# Substitutions in a minibinder against an HTH marR-type domain-containing protein

The target is an HTH marR-type domain-containing protein from the Terrabacteria group.

Target sequence: MSPDEAEFVDRMGLFFEGLGGPRTMGRVYGWLMICNPPQQSLAELATALSVSKASISTVARQLLAAGMIERLPSASREHRYRVTPGGFTHVLNVQLSLMQPGVPAAEFGLRILGEDRPEQRQRLEDFRDFCEFCNTDYRDELERLWQDYRARRQR

Starting binder sequence: SKKLKDMTFKELEKVHIKIAKEKGKTPWEYLSSLMRKYRNNDGMTEDEKILLYGMVLLFLMKSIFGN

In silico complex, binder last:
Amino acid sequence: MSPDEAEFVDRMGLFFEGLGGPRTMGRVYGWLMICNPPQQSLAELATALSVSKASISTVARQLLAAGMIERLPSASREHRYRVTPGGFTHVLNVQLSLMQPGVPAAEFGLRILGEDRPEQRQRLEDFRDFCEFCNTDYRDELERLWQDYRARRQR
Amino acid sequence: SKKLKDMTFKELEKVHIKIAKEKGKTPWEYLSSLMRKYRNNDGMTEDEKILLYGMVLLFLMKSIFGN
Repeated sequence: MSPDEAEFVDRMGLFFEGLGGPRTMGRVYGWLMICNPPQQSLAELATALSVSKASISTVARQLLAAGMIERLPSASREHRYRVTPGGFTHVLNVQLSLMQPGVPAAEFGLRILGEDRPEQRQRLEDFRDFCEFCNTDYRDELERLWQDYRARRQR
Repeated sequence: SKKLKDMTFKELEKVHIKIAKEKGKTPWEYLSSLMRKYRNNDGMTEDEKILLYGMVLLFLMKSIFGN
């Protein structure tokens, strides 16, 4: 890892930390964005970033769950990872889709509440509306705006 | 004064909290009222749209990178 690459990785770590995430998560993601070869094992990441393999394993699971990296098929038992193709729009879509189960959960809650809990009913309705908005109108608007922005930039 | 569309997320969050407090609401209650306005197609101002979209995006960013 060159000094300039190490600086980029550190800046990505600080960026994630500024958003409330683990600094190591940002360092792993940052390195995976620029490393060669683009796929890395947990052991290779631990070596490149001078952190424990346990720490890498923890943040890799978080990055996988967020859709930011993907696990590659491997003939060996040692898994390899790379940044998910499709960029950050895929990450946002994954996060918005995580809200979908909130809709049926809230609808069940609304079916079991009586009329004697109007404040709790309003809370569930607001929660359902938030989950639904994230997974419908807002998702569509973000996708449209992003595709329009990319099209204008490529001209 | 600075337009909402030109604000950072930190600045926009402060404006949202301030408006919610002026209305006697928590920030969540105010966001919920904006979502109801949106759902009902109830004449949202440009500033109200910016607050709605910005606060949902801020929530998503915090959930991606938080913890």

Every structure and every effect on binding described here is computed rather than measured.

## Trial 1: R36Y, K62A and F65N

Together, the binder substitutions R36Y, K62A and F65N are predicted to weaken binding greatly. In the starting design, R36 on helix 2 forms a salt bridge with target D126. On helix 3, F65 rests against target F16, L19 and M68, while K62 has no stable contact. The variant cannot be placed reliably on the target, so its contacts are unknown, but losing both a charge pair and a ring that covers a nonpolar patch is a plausible cause.

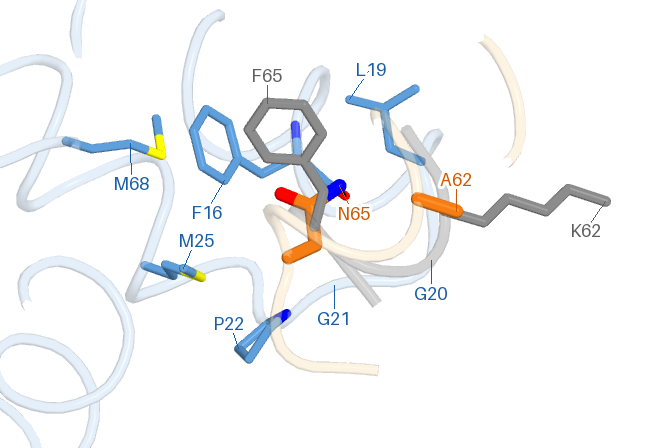
F65N and K62A, with old side chains in gray, new ones in orange, and target residues including F16, L19 and M68 in blue. Throughout, dashed lines are the polar contacts of just the one model drawn; the text goes by what most predictions agree on, which may be fewer bonds.

## Trial 2: L31T, V56M and K62Y

L31T, V56M and K62Y are predicted to weaken binding. Binder V56 sits against target F133 and Y138, and binder L31 only grazes target F130. A longer methionine may fit poorly beside those rings, and threonine may destabilize helix 2, but the modelled complex is too uncertain to tell.

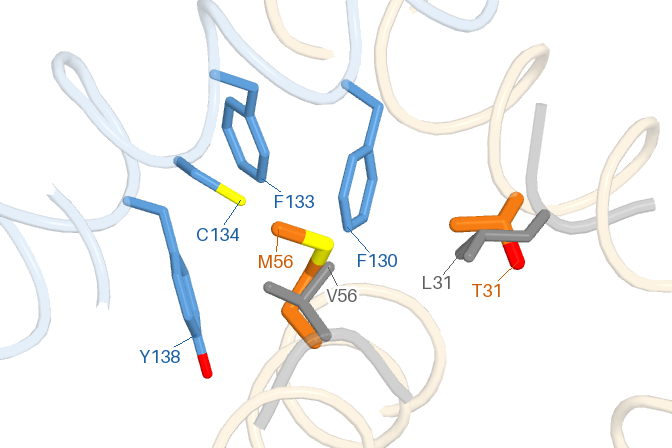
V56M and L31T with target F130, F133, C134 and Y138.

## Trial 3: V56E, L60I and I64M

Weaker binding is predicted for V56E, L60I and I64M, all on helix 3. Originally, L60 meets target Q95 and L96, and I64 meets target V91 and Q95. No dependable arrangement emerges for the variant. One suspect is the glutamate, which brings a charge to where valine lay against aromatic rings.

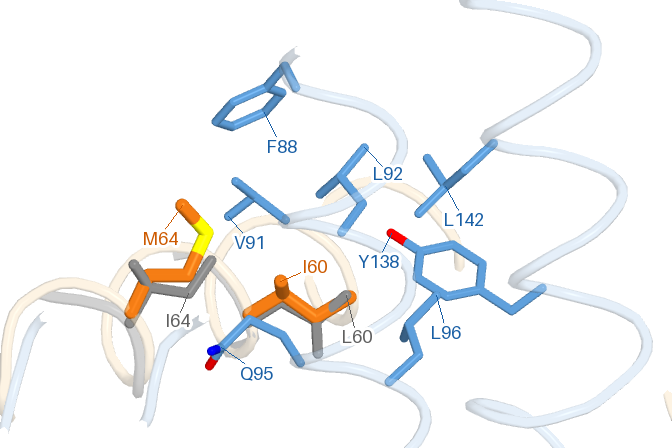
I64M and L60I near target V91, L92, Q95 and L96.

## Trial 4: F59M, M61Q and N67H

The combination of F59M, M61Q and N67H is expected to weaken binding. It replaces a ring lying on target M99 and F130, a nonpolar chain touching target F88, and the terminal residue, which has a backbone hydrogen bond with target Q62. The new contacts are unresolved, though reduced hydrophobic packing could account for the result.

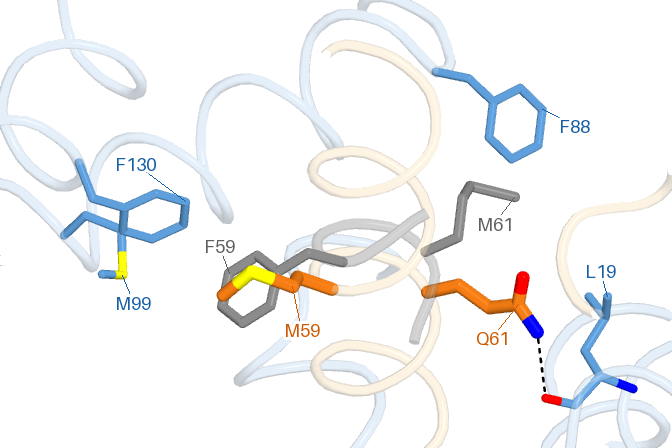
F59M and M61Q with target L19, F88, M99 and F130.

## Trial 5: L52W, S63H and I64N

With L52W, S63H and I64N, predicted binding weakens. Binder L52 packs against target F133, and binder S63 just brushes target Q95. Tryptophan may be too bulky, and asparagine is a polar replacement for the isoleucine beside target V91. Without a trustworthy placement, neither explanation can be checked.

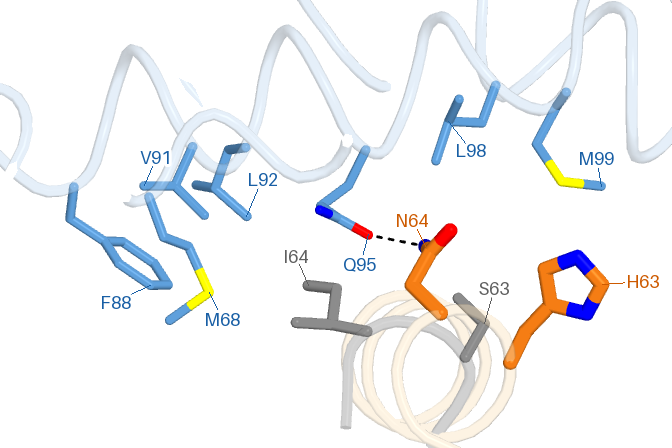
I64N and S63H near target V91, Q95, L98 and M99.

## Trial 6: S32H, I64F and N67L

S32H, I64F and N67L leave predicted binding about the same, although the contacts change. Binder H32 adds a hydrogen bond to the backbone of target D126. Binder F64 leaves target V91 and Q95 for M25, A66 and M68, and binder L67 lies against target G20 in place of the bond with target Q62.

Elsewhere, binder Y53 gains a hydrogen bond to target E141, while binder R36 loses its salt bridge. Gains and losses may cancel, and the starting design remains the best design so far.

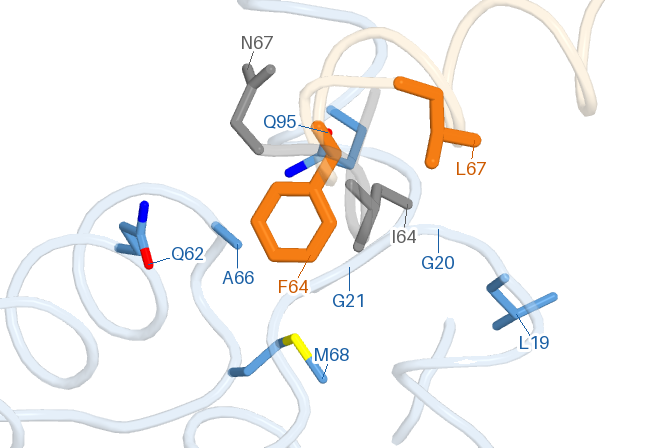
I64F and N67L with target G20, Q62, A66, M68 and Q95.

## Trial 7: L52F and L60R

Pairing L52F with L60R is predicted to weaken binding sharply. The two leucines lie against target F133 and against target Q95 and L96, respectively. Burying arginine's charge beside target L96 could be costly, but the variant's position is uncertain and the phenylalanine may contribute too.

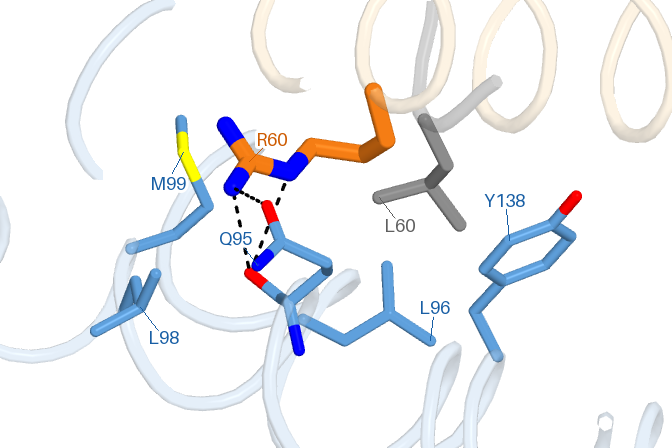
L60R near target Q95, L96, M99 and Y138.

## Trial 8: L31M, Y53I and L57N

Binding is predicted to weaken with L31M, Y53I and L57N. Binder Y53 packs against target F133 and Y138, and both it and binder L57 have backbone hydrogen bonds with that target tyrosine. Removing the ring and placing a polar residue a turn away may disturb this part of helix 3, although no reliable complex is available to show it.

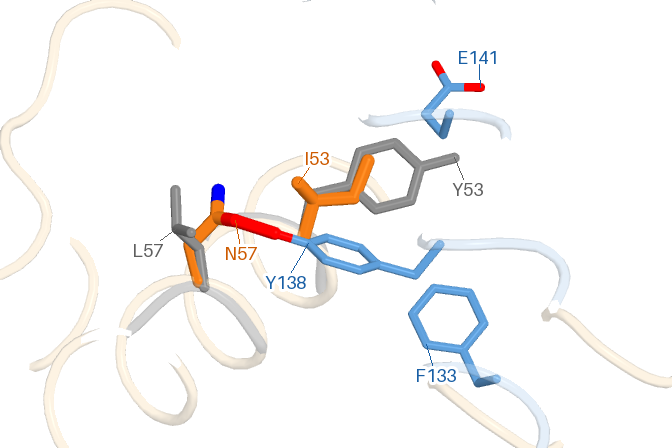
Y53I and L57N with target F133, Y138 and E141.

## Trial 9: V56I

V56I alone makes essentially no difference to predicted binding. Isoleucine keeps valine's contacts with target F133 and Y138 and also reaches target F130, while binder I64 loses touch with target V91. The site appears to accept a slightly larger branched side chain without rewarding it, and the substitution is not kept.

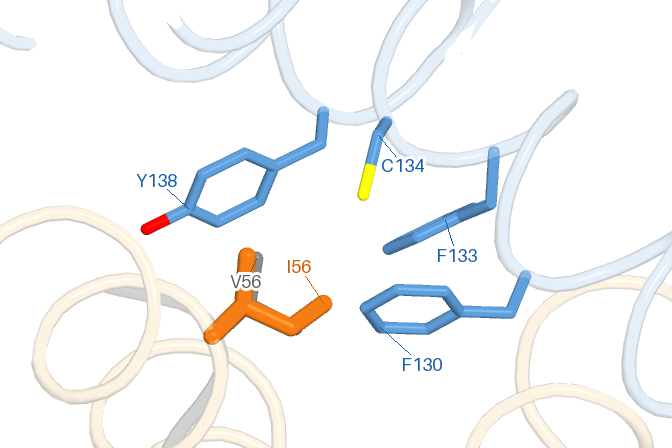
V56I among target F130, F133, C134 and Y138.

## Trial 10: I64Q, F65I and G66N

I64Q, F65I and G66N together are predicted to weaken binding. They make the side chain beside target V91 polar, shrink the one on target F16 and L19, and replace a loop glycine that skims target L19, G20 and G21. Any of these could loosen the binder's C-terminal end, and how the variant sits is unclear.

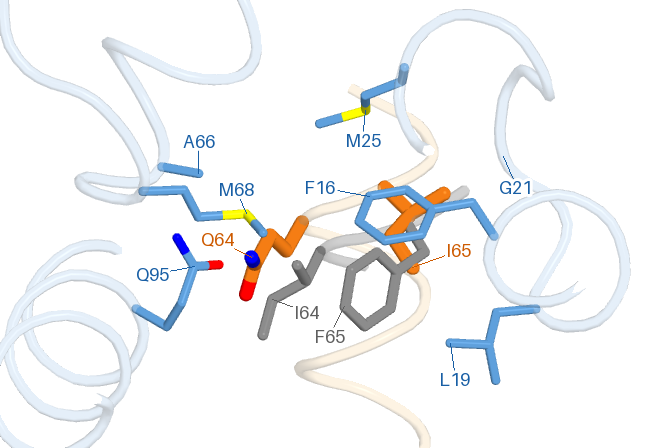
F65I and I64Q near target F16, L19, M68 and Q95.

## Trial 11: L34I

L34I is predicted to strengthen binding. Neither leucine nor isoleucine at this helix 2 position makes a lasting contact with the target, so the contacts do not explain the gain. An effect on the binder's own packing is possible. The variant becomes the best design so far.

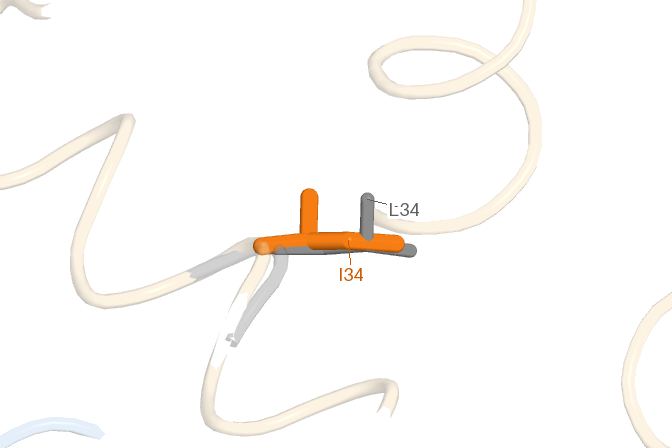
L34I, with no target residue close enough to be drawn.

## Trial 12: S32I and S63Q

Adding S32I and S63Q strengthens predicted binding, and both are carried forward. Binder I32 keeps serine's contact with target D126 and extends to target F130. In the best design so far, S63 already donates or accepts a hydrogen bond at target Q95; the longer glutamine retains such a bond and also reaches that residue's backbone.

Nearby, binder R36 gains a salt bridge with target D129, and binder R39 settles against target F133, no longer close to the like-charged target R128. Binder Y38 loses its hydrogen bond to target D137, and binder Y53 its contact with target F133. Greater reach may help at either substituted position, but their contributions cannot be separated.

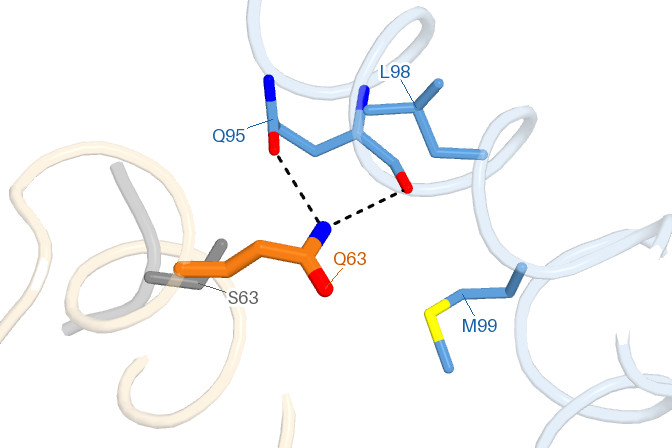
S63Q with target Q95, L98 and M99.

## Trial 13: M35Y, R39Y and F65Y

A large loss of binding is predicted for M35Y, R39Y and F65Y. Beforehand, binder M35 lies against target D129, F130 and F133, binder R39 pairs with target E132, and binder F65 covers target F16, L19, G21 and M25. The tyrosines add bulk at the first site, remove a charge at the second and bring a hydroxyl to the third. Each could matter, as the variant finds no convincing fit.

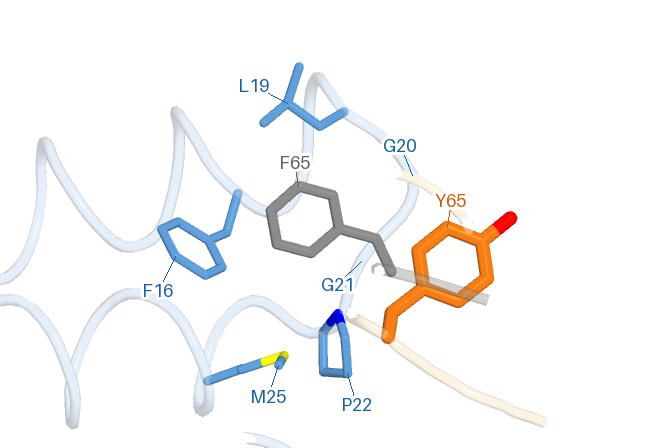
F65Y near target F16, L19, G21 and M25.

## Trial 14: F65W

Predicted binding holds roughly steady with F65W. Tryptophan covers the same patch as phenylalanine and spreads onto target G20 and P22, while binder I64 picks up target A66. There seems to be room for a larger ring but little to gain from it, so F65 stays.

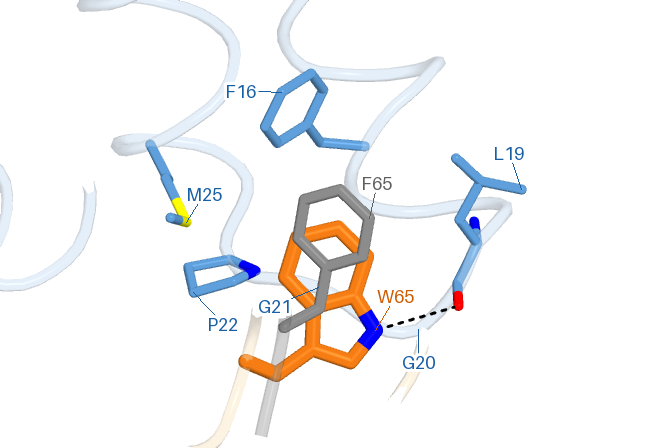
F65W with target F16, L19, G20, P22 and M25.

## Trial 15: F9L, M44I and M61L

F9L, M44I and M61L are predicted to strengthen binding, and all three join the best design so far. Binder positions 9, on helix 1, and 44, in a loop, have no persistent target contact before or after. Binder M61 touches target L19 and F88, whereas leucine touches only F88. The contacts offer no clear explanation; a less flexible side chain at 61 or better packing within the binder might be responsible.

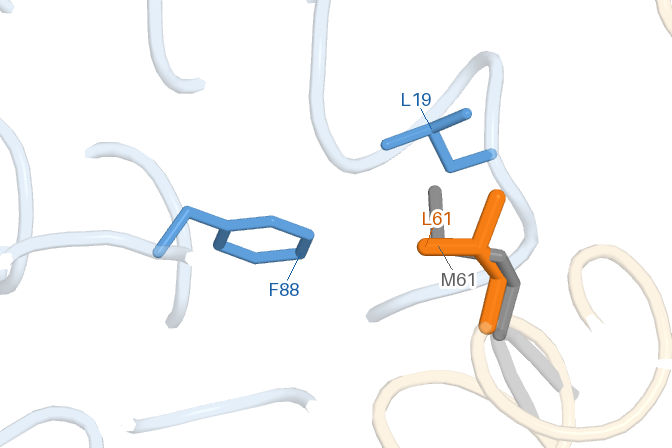
M61L beside target L19 and F88.

## Trial 16: L57V and I64L

L57V with I64L is expected to weaken binding. Binder L57 now packs against target L92, but the shorter valine loses that contact and only grazes target Y138. Leucine at 64 keeps target A66 and Q95, adding a backbone hydrogen bond with the latter, but gives up target V91. This suggests that length and branching matter even among similar hydrophobic residues.

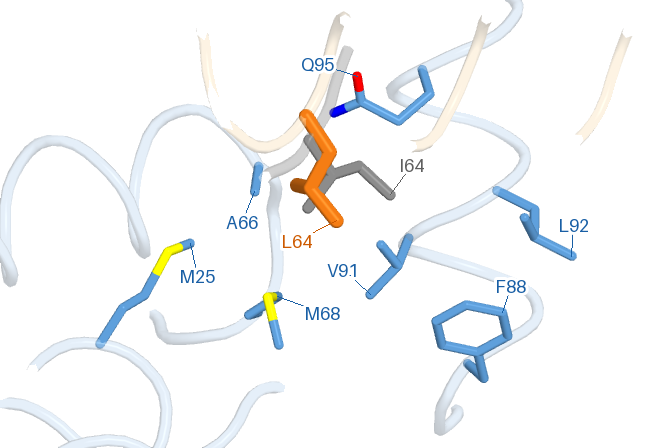
I64L near target A66, V91, L92 and Q95.

## Trial 17: Q63H

On its own, Q63H weakens predicted binding. Histidine still forms a hydrogen bond with target Q95 but lacks glutamine's bond to its backbone. The flexible amide probably satisfies a geometry that the rigid ring cannot.

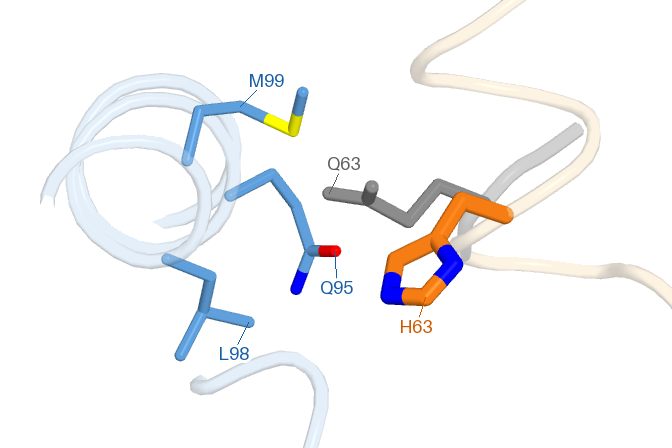
Q63H with target Q95, L98 and M99.

## Trial 18: Q63N, F65I and G66Y

Q63N, F65I and G66Y are predicted to weaken binding. The shorter asparagine loses glutamine's hydrogen bonds and scarcely reaches target Q95. Binder I65 keeps target F16, L19 and G21 but loses M25. Binder Y66 packs against target G20 and bonds to its backbone, where glycine had no stable contact, yet this apparently does not offset the losses.

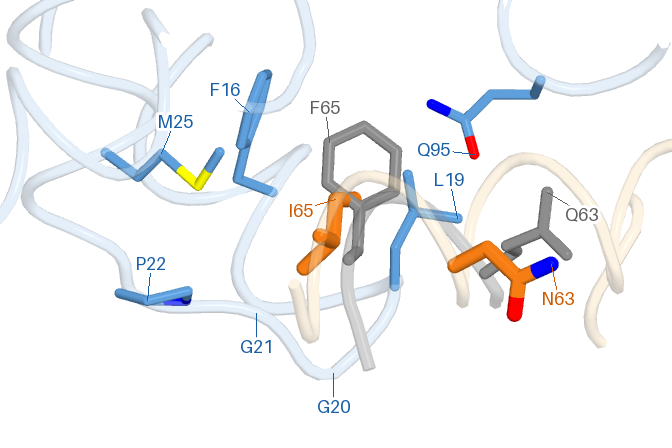
F65I and Q63N near target F16, L19, M25 and Q95.

## The overall best design: F9L, S32I, L34I, M44I, M61L and S63Q

The design from trial 15 ranks highest and is predicted to bind far more strongly than the starting design.

Final binder sequence: SKKLKDMTLKELEKVHIKIAKEKGKTPWEYLISIMRKYRNNDGITEDEKILLYGMVLLFLLKQIFGN

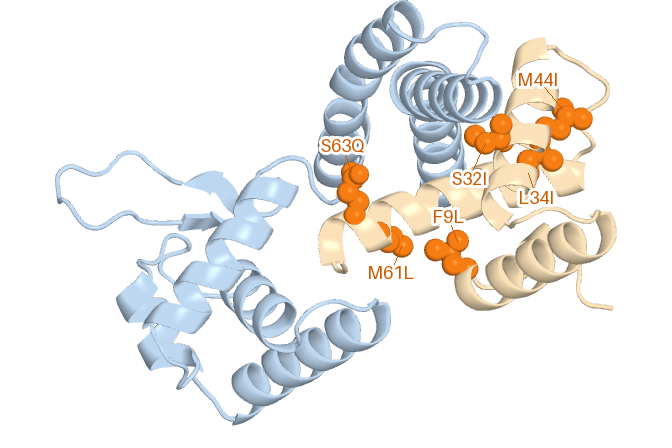
The whole final complex, with the target in pale blue, the binder in pale orange and side chains that differ from the start as orange spheres.

## What this target wants from a binder

The predictions favor two helices that present hydrophobic side chains, with polar partners at specific sites. On binder helix 2, W28, I32, M35 and Y38 cover the target helix running from D126 to D137, including its F130 and F133 rings. Positively charged binder R36 pairs with target D126 and D129, and binder R39 with target E132 and D137.

On binder helix 3, L52, Y53 and a small branched residue at 56 meet the region around target F133 and Y138, and binder F59 lies on target M99 and F130. Leucines at 57, 60 and 61 and isoleucine at 64 suit the target stretch from F88 to L96. Glutamine is favored at 63, where it bonds to both the side chain and backbone of target Q95. Phenylalanine or tryptophan at 65 suits the patch formed by target F16, L19 and M25.

The predictions argue directly against histidine at 63. Less certainly, because these changes come in combinations, they disfavor charges at 56 or 60, polar amides at 57, 61, 64 or 65, shorter side chains at 57, 63 or 65, and tyrosines at 35, 39 and 65.